The surface this binder covers is a stretch of beta strands, with a neighboring helix and loops, on a PPM-type phosphatase domain-containing protein from unclassified Candidatus Riflebacteria. The binder, a 77-residue minibinder, pairs its first and seventh strands with the target's strands through backbone hydrogen bonds. None of these binders has been made or tested; all structures and outcomes are computed.

Target sequence: MTFQYLCFDKSSGIGKYANAGGCSPVLVCPESASTSEITLSGPVLGGFKNSKFSEIELKMQPGQALVLYTDGIIETKNPDGAEIGYERFNEWLLKHYSVDAAAYYHAVYNEYLIWLTGGDAQDDLTLIMMVYRGSDAPDNAQTAI

Starting binder: QYFSVVASHNGKEFLPDSPEEAEEYIEEYVDEDGYYYYYEKEDEDDYYGYLAIKNGDSYSFIEIDSKGNLLTVIMVN

Predicted structure:
Amino acid sequence: MTFQYLCFDKSSGIGKYANAGGCSPVLVCPESASTSEITLSGPVLGGFKNSKFSEIELKMQPGQALVLYTDGIIETKNPDGAEIGYERFNEWLLKHYSVDAAAYYHAVYNEYLIWLTGGDAQDDLTLIMMVYRGSDAPDNAQTAI
Amino acid sequence: QYFSVVASHNGKEFLPDSPEEAEEYIEEYVDEDGYYYYYEKEDEDDYYGYLAIKNGDSYSFIEIDSKGNLLTVIMVN
């Protein structure tokens, strides 16, 4: 059993993230044409015996994407028995980046379907794609009454 | 507004809808594919909802505020 948790303060764009055995989310940075995995380091505050849980603070910049997924995606095999794997998945996430999360998802899911080539899909394929837009307009002014 | 967001499970796409479209203070249903949904409206002008994607012991939970902004994601597998 794995567990992941992400909570954002929408006004600051600062998030808190914790992971217990789940796949590391991918931070996609189109401006630098790069991806990086969000990994936890060490115990949070005061260290615990055998504890592997930690919480980190992250801050997204406008235009960055954060992708959460289950390992069923990277474990999906093509007809030759080759798995998608982390490196290829990250390449897809960068290649198909879009500011519209639905368009982004469709392009990446299409790569997955091509890889699968009509084979048997894994169960529990979860993919959550979030593109941070930032606070272009004042939050206080956008609600007309 | 802060995020463009999509969630998916087994090729089924889920977009967080605006809580403003909620007709009742609490709305709960299962769609024809067996996916569970829960939406909650706190008051006339301030409400939120979530999408729970459940499959056996695995689930995802997405919470949005009254403006449709992402607040929380939990994944259990």

Each design makes replacements in the parent sequence, the best binder so far, and is compared with it. Replacements carry forward only when a design becomes the new parent.

## Design 1

What happens with Tyr2Phe in the binder's opening loop and Ser8Pro in its first strand?

Result: Computed binding drops sharply, and no reliable complex emerges. In the parent, Tyr2 touches target Lys10, and Ser8 pairs with the backbone of target Leu127. Proline lacks a backbone amide hydrogen and may disrupt that pairing, though either replacement could be responsible.

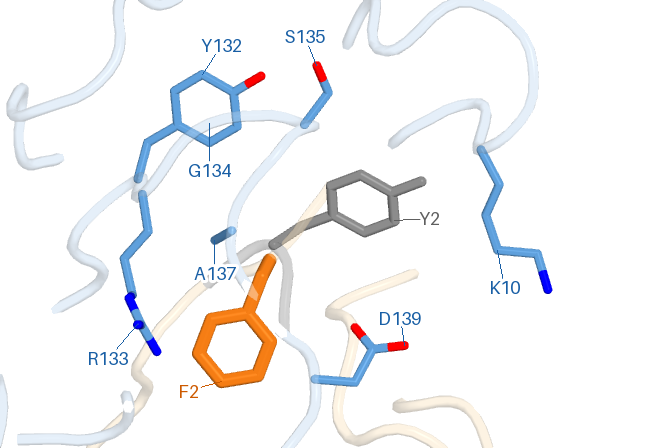
Tyr2Phe, with the old side chain gray, the new one orange, and target residues including Lys10 and Arg133 blue. These views use one predicted model apiece and draw its polar contacts as dashes; the text counts only contacts that most of the models share.

## Design 2

What if Tyr2Phe comes with Ser8Glu instead?

Result: This too is predicted to be very damaging, leaving the binder's placement uncertain. Glutamate may fit badly where serine meets target Tyr105, but both designs also remove the Tyr2 hydroxyl, so the cause stays open.

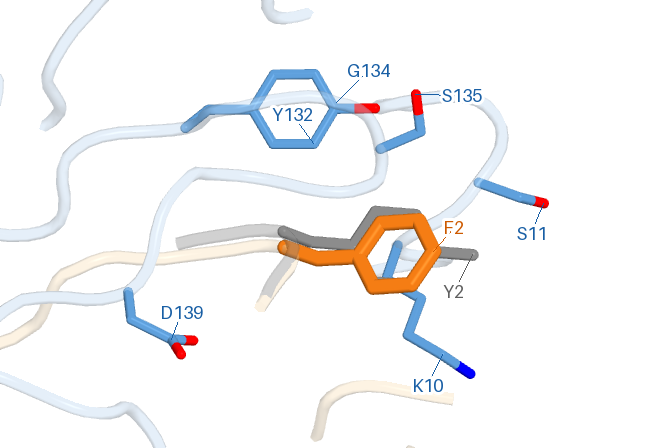
Tyr2Phe beside target Lys10, Ser11 and Tyr132.

## Design 3

How do Ser58Arg in strand six and Asn77Ile at the binder's end fare?

Result: The pair is expected to hurt. Position 58 loses its hydrogen bond to target Asp124, and the binder shifts, with residue 77 leaving target Thr2 to pair with Phe8 and Lys10. Disturbed pairing along strand seven may explain the decline.

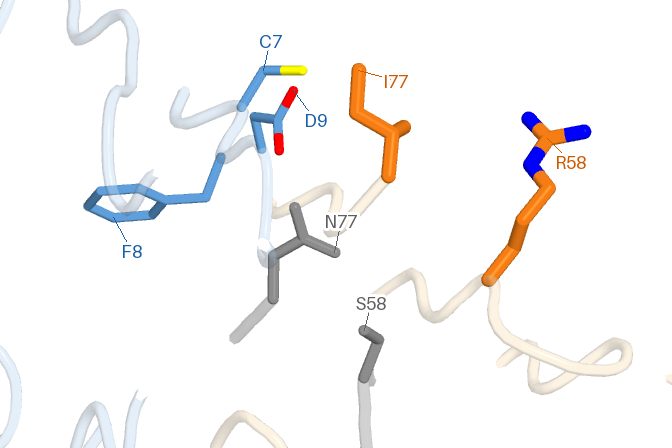
Asn77Ile and Ser58Arg, with the old binder overlaid on the new pose, and target Cys7, Phe8 and Asp9.

## Design 4

What about Phe3Ile in strand one with Lys67Leu in strand six?

Result: This is a poorer predicted binder. Ile3 keeps the ring's partners, target Phe8 and Tyr132, and adds Met130, while position 67 makes no lasting contact either way. The contacts do not explain the loss.

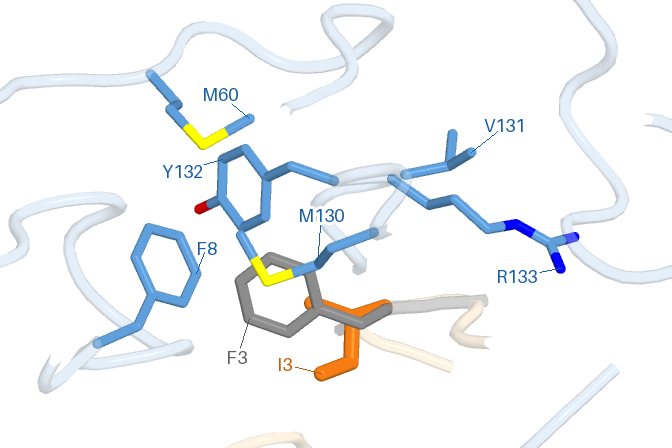
Phe3Ile among target Phe8, Met130 and Tyr132.

## Design 5

What follows from Asn10Asp in a loop and Val73Ala in strand seven?

Result: Computed binding falls steeply, with no dependable pose. The parent's Asn10 hydrogen-bonds to the backbone of target Asp124 and Leu125. Aspartate removes a donor and brings negative charge near an acidic loop, while alanine favors strands less than valine; either could matter.

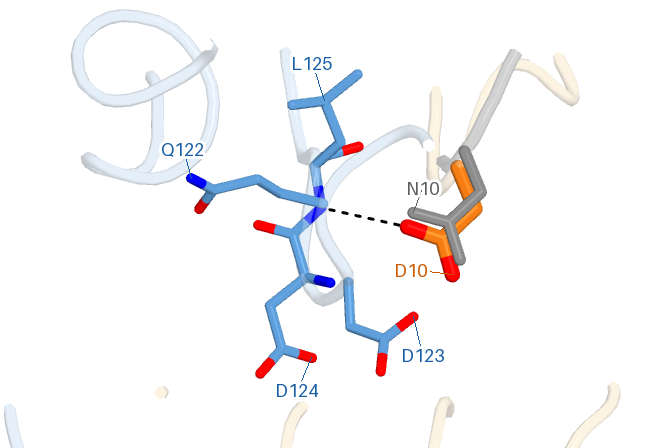
Asn10Asp beside target Asp123, Asp124 and Leu125.

## Design 6

How does the binder take Ser4Glu in strand one and Leu70Trp in strand seven?

Result: They are predicted to be severely damaging, and the binder finds no clear position. Ser4 normally hydrogen-bonds to the backbone of target Ala101, and Leu70 rests against target Met130. Larger side chains may crowd these sites.

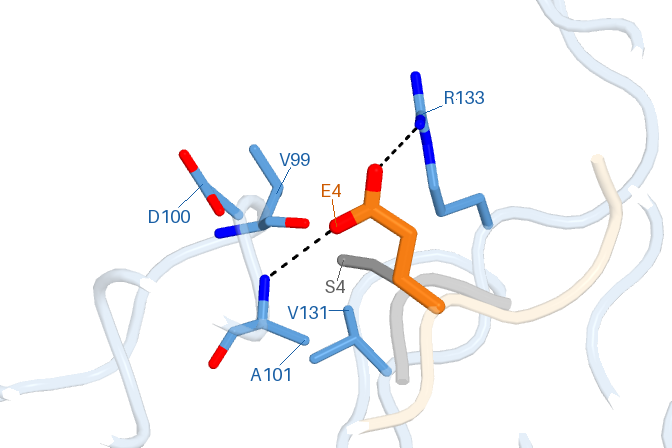
Ser4Glu near target Asp100, Ala101 and Val131.

## Design 7

What do Leu15Tyr in a loop and Ser60Thr in strand six do?

Result: Computed binding goes up, and this becomes the parent sequence. Leu15 has no stable partner, whereas the longer tyrosine reaches Ala102 on the target helix. Threonine, like serine, only grazes target Thr126 and Ile128, but its branched shape may steady the strand.

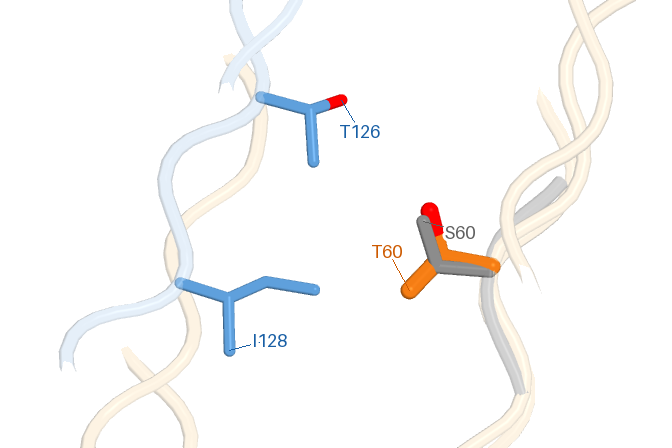
Ser60Thr opposite target Thr126 and Ile128.

## Design 8

Where do Ala7Gly in strand one and Ile74Arg in strand seven lead?

Result: They give a much poorer predicted binder, with no trustworthy pose. Glycine may loosen the strand passing target Leu127 and Ile128, and arginine puts a charge where isoleucine offers target Phe3 a nonpolar surface.

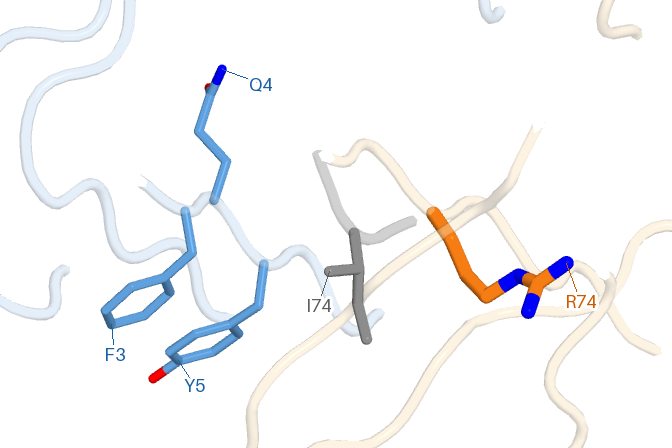
Ile74Arg beside target Phe3, Gln4 and Tyr5.

## Design 9

What is the effect of Gln1Pro at the binder's tip and Met75Leu in strand seven?

Result: The pair is predicted to be advantageous and joins the parent sequence. Gln1 only brushes target Arg133, while proline lies against target Phe8, Gly13 and Tyr132. Leu75 keeps methionine's backbone pairing and its contact with target Thr126 and Ile128, trading Leu68 for Gln4 and Thr70. Closer packing at either site could contribute.

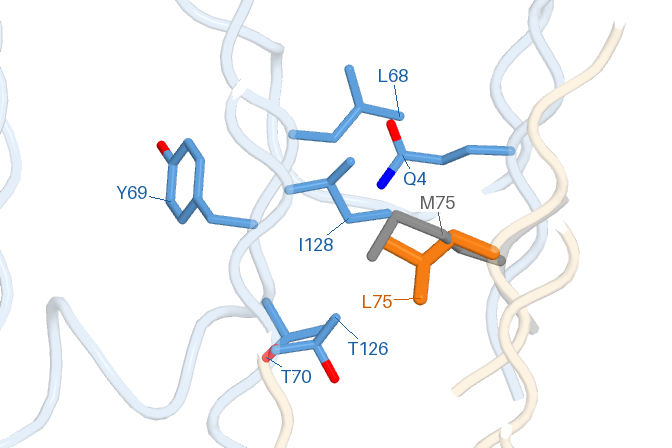
Met75Leu among target Gln4, Leu68, Thr70, Thr126 and Ile128.

## Design 10

How do Val6Glu in strand one and Glu13Met in strand two compare with the parent?

Result: They are expected to hurt badly. Glu6 keeps its backbone bond to target Met129 but loses valine's packing there, and a charge probably suits this nonpolar patch poorly. Met13 still touches target Tyr105 but gives up the hydrogen bond to His106.

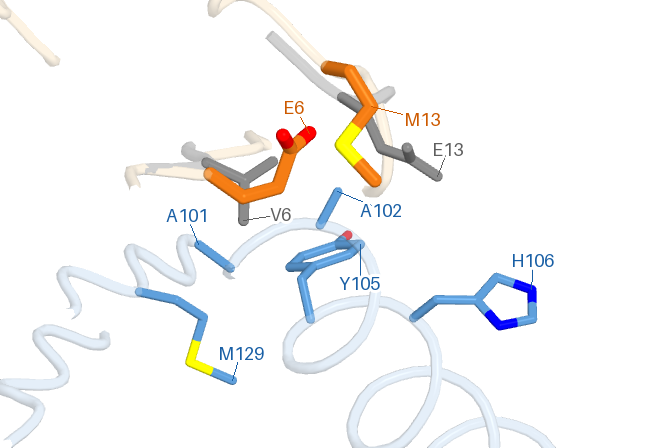
Val6Glu and Glu13Met with target Tyr105, His106 and Met129.

## Design 11

What happens when strand seven takes both Val73Trp and Ile74Ser?

Result: Computed binding goes far down. Trp73 meets target Gln4, losing valine's backbone bond and packing with Leu6. Ser74 scarcely reaches target Phe3, isoleucine's partner. One side chain seems too bulky, the other too small and polar.

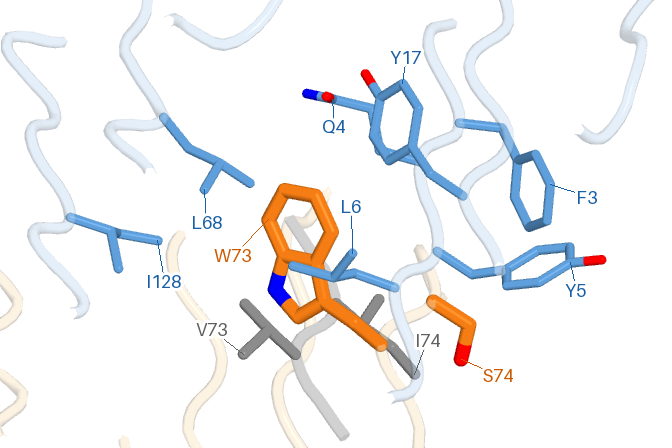
Val73Trp and Ile74Ser along target Phe3, Gln4, Tyr5 and Leu6.

## Design 12

What about isoleucine in both pairing strands, through Ser8Ile and Val73Ile?

Result: The combination is predicted to be highly damaging. Ile8 keeps its backbone pairing but loses serine's hydrogen bond to target Tyr105. Ile73 retains target Leu6 and adds Ile128 and Met130. The lost hydroxyl, or crowding, may outweigh the added packing.

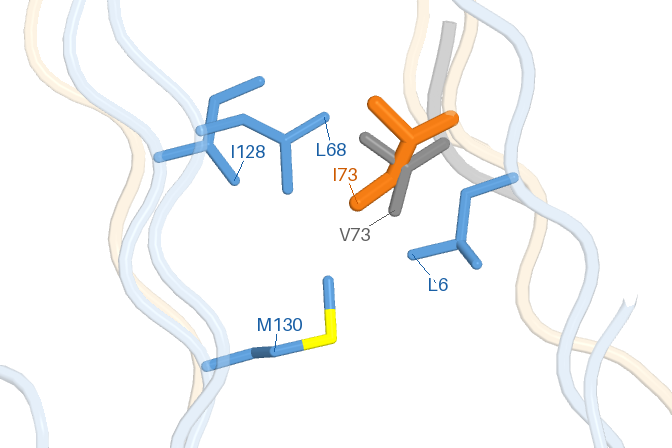
Val73Ile among target Leu6, Ile128 and Met130.

## Design 13

How do Tyr15Glu in a loop and Leu75His in strand seven turn out?

Result: This is a far poorer predicted binder. Glu15 exchanges tyrosine's contact with target Ala102 for likely repulsion from Asp100. The binder moves, and His75 pairs with target Leu6 and Phe8 rather than Gln4, abandoning leucine's site.

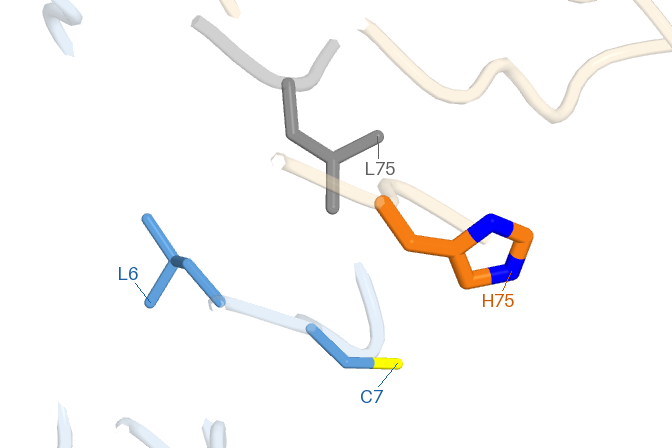
Leu75His near target Leu6 and Cys7, with the old binder overlaid on the new pose.

## Design 14

What comes of Tyr2Ala in the opening loop and Asp65Glu in strand six?

Result: Computed binding rises greatly, making this the parent sequence. Ala2 keeps the backbone bond to target Arg133 and touches Lys10, giving up tyrosine's packing against target Arg133, Ala137 and Pro138. Glu65 loses aspartate's salt bridge to target Lys10. Elsewhere, binder Phe3 reaches that lysine and binder Tyr15 hydrogen-bonds to target His106. The interface may settle more comfortably, though the contacts do not clearly explain so large a gain.

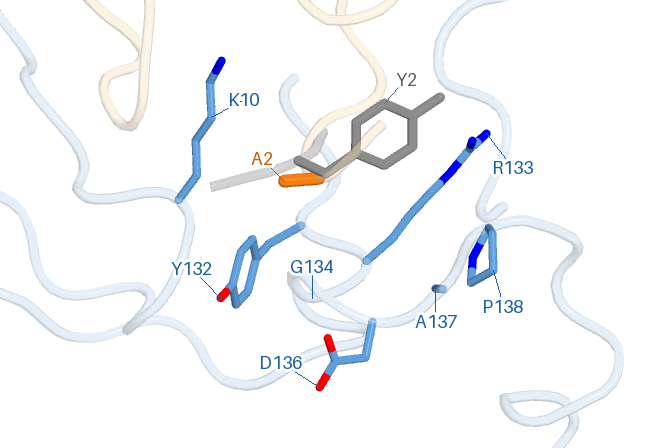
Tyr2Ala beside target Lys10, Arg133, Ala137 and Pro138.

## Design 15

What if Leu75His is paired with Leu71Tyr on the same strand?

Result: The pair is expected to hurt. Both positions keep their backbone bonds, and Tyr71 adds contact with target Lys10 and Met130. His75 hydrogen-bonds to target Gln4 and stays against Thr126 and Ile128. A polar ring may suit that site less than leucine, although histidine is never tried alone.

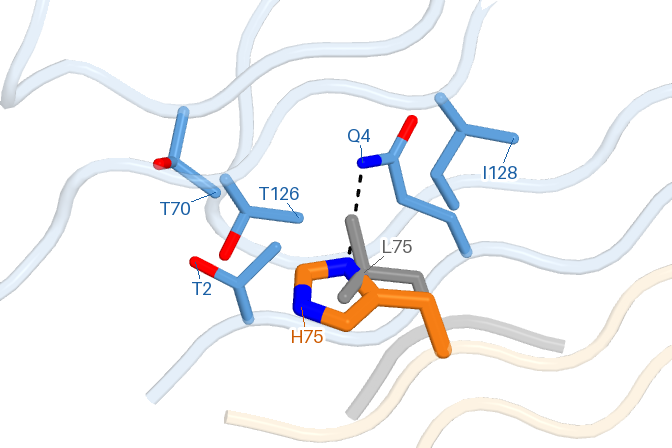
Leu75His among target Gln4, Thr126 and Ile128.

## Design 16

What do Val6Ile in strand one and Ile74Thr in strand seven change?

Result: Computed binding goes down. Ile6 preserves valine's contacts and adds target Ala102, whereas Thr74 only skims target Phe3 and Tyr5. Losing isoleucine's packing against those rings is a plausible cause, but crowding at position 6 remains possible.

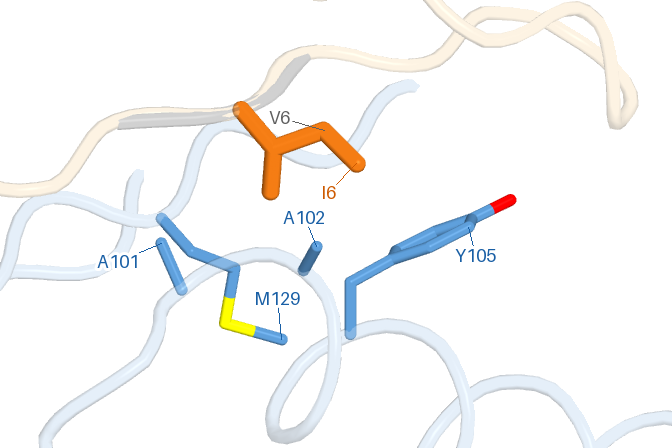
Val6Ile against target Ala101, Ala102, Tyr105 and Met129.

## What the target wants

Design 14 is the best overall, a far better predicted binder than the start, with a confidently modelled interface. It carries Gln1Pro, Tyr2Ala, Leu15Tyr, Ser60Thr, Asp65Glu and Met75Leu.

Final binder: PAFSVVASHNGKEFYPDSPEEAEEYIEEYVDEDGYYYYYEKEDEDDYYGYLAIKNGDSYTFIEIESKGNLLTVILVN

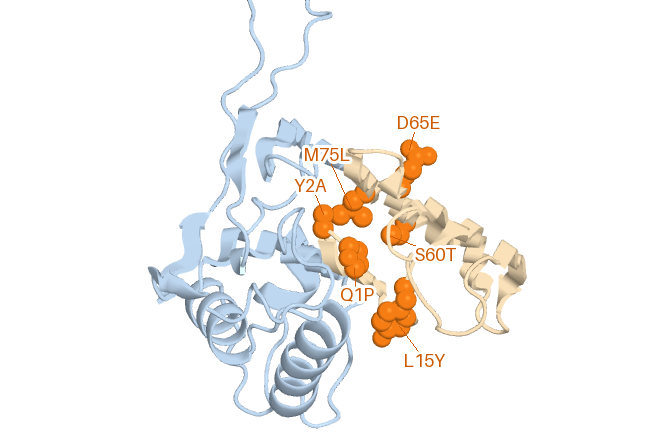
The final complex, with the target pale blue, the binder pale orange, and side chains that differ from the start as orange spheres.

The predictions favor intact backbone pairing, with binder strand one along target Leu127 to Val131 and strand seven along target Thr2 to Phe8. Side-chain preferences are inferences, since the replacements come in pairs. Nonpolar groups carry the packing: binder Phe3 against target Phe8 and Tyr132, Val6 against target Met129, Val73 against target Leu6, Ile74 against target Phe3 and Tyr5, and Leu75 against target Thr126 and Ile128.

Around them, the predictions favor a small alanine at binder position 2, hydrogen-bonding serines at 4 and 8, neutral Asn10 by the target's acidic loop, and Glu13 and Tyr15 facing its helix. They disfavor proline or glycine in the first strand, bulk at its serines, charged or polar groups at the nonpolar sites, and new negative charge near target Asp100 or Asp124.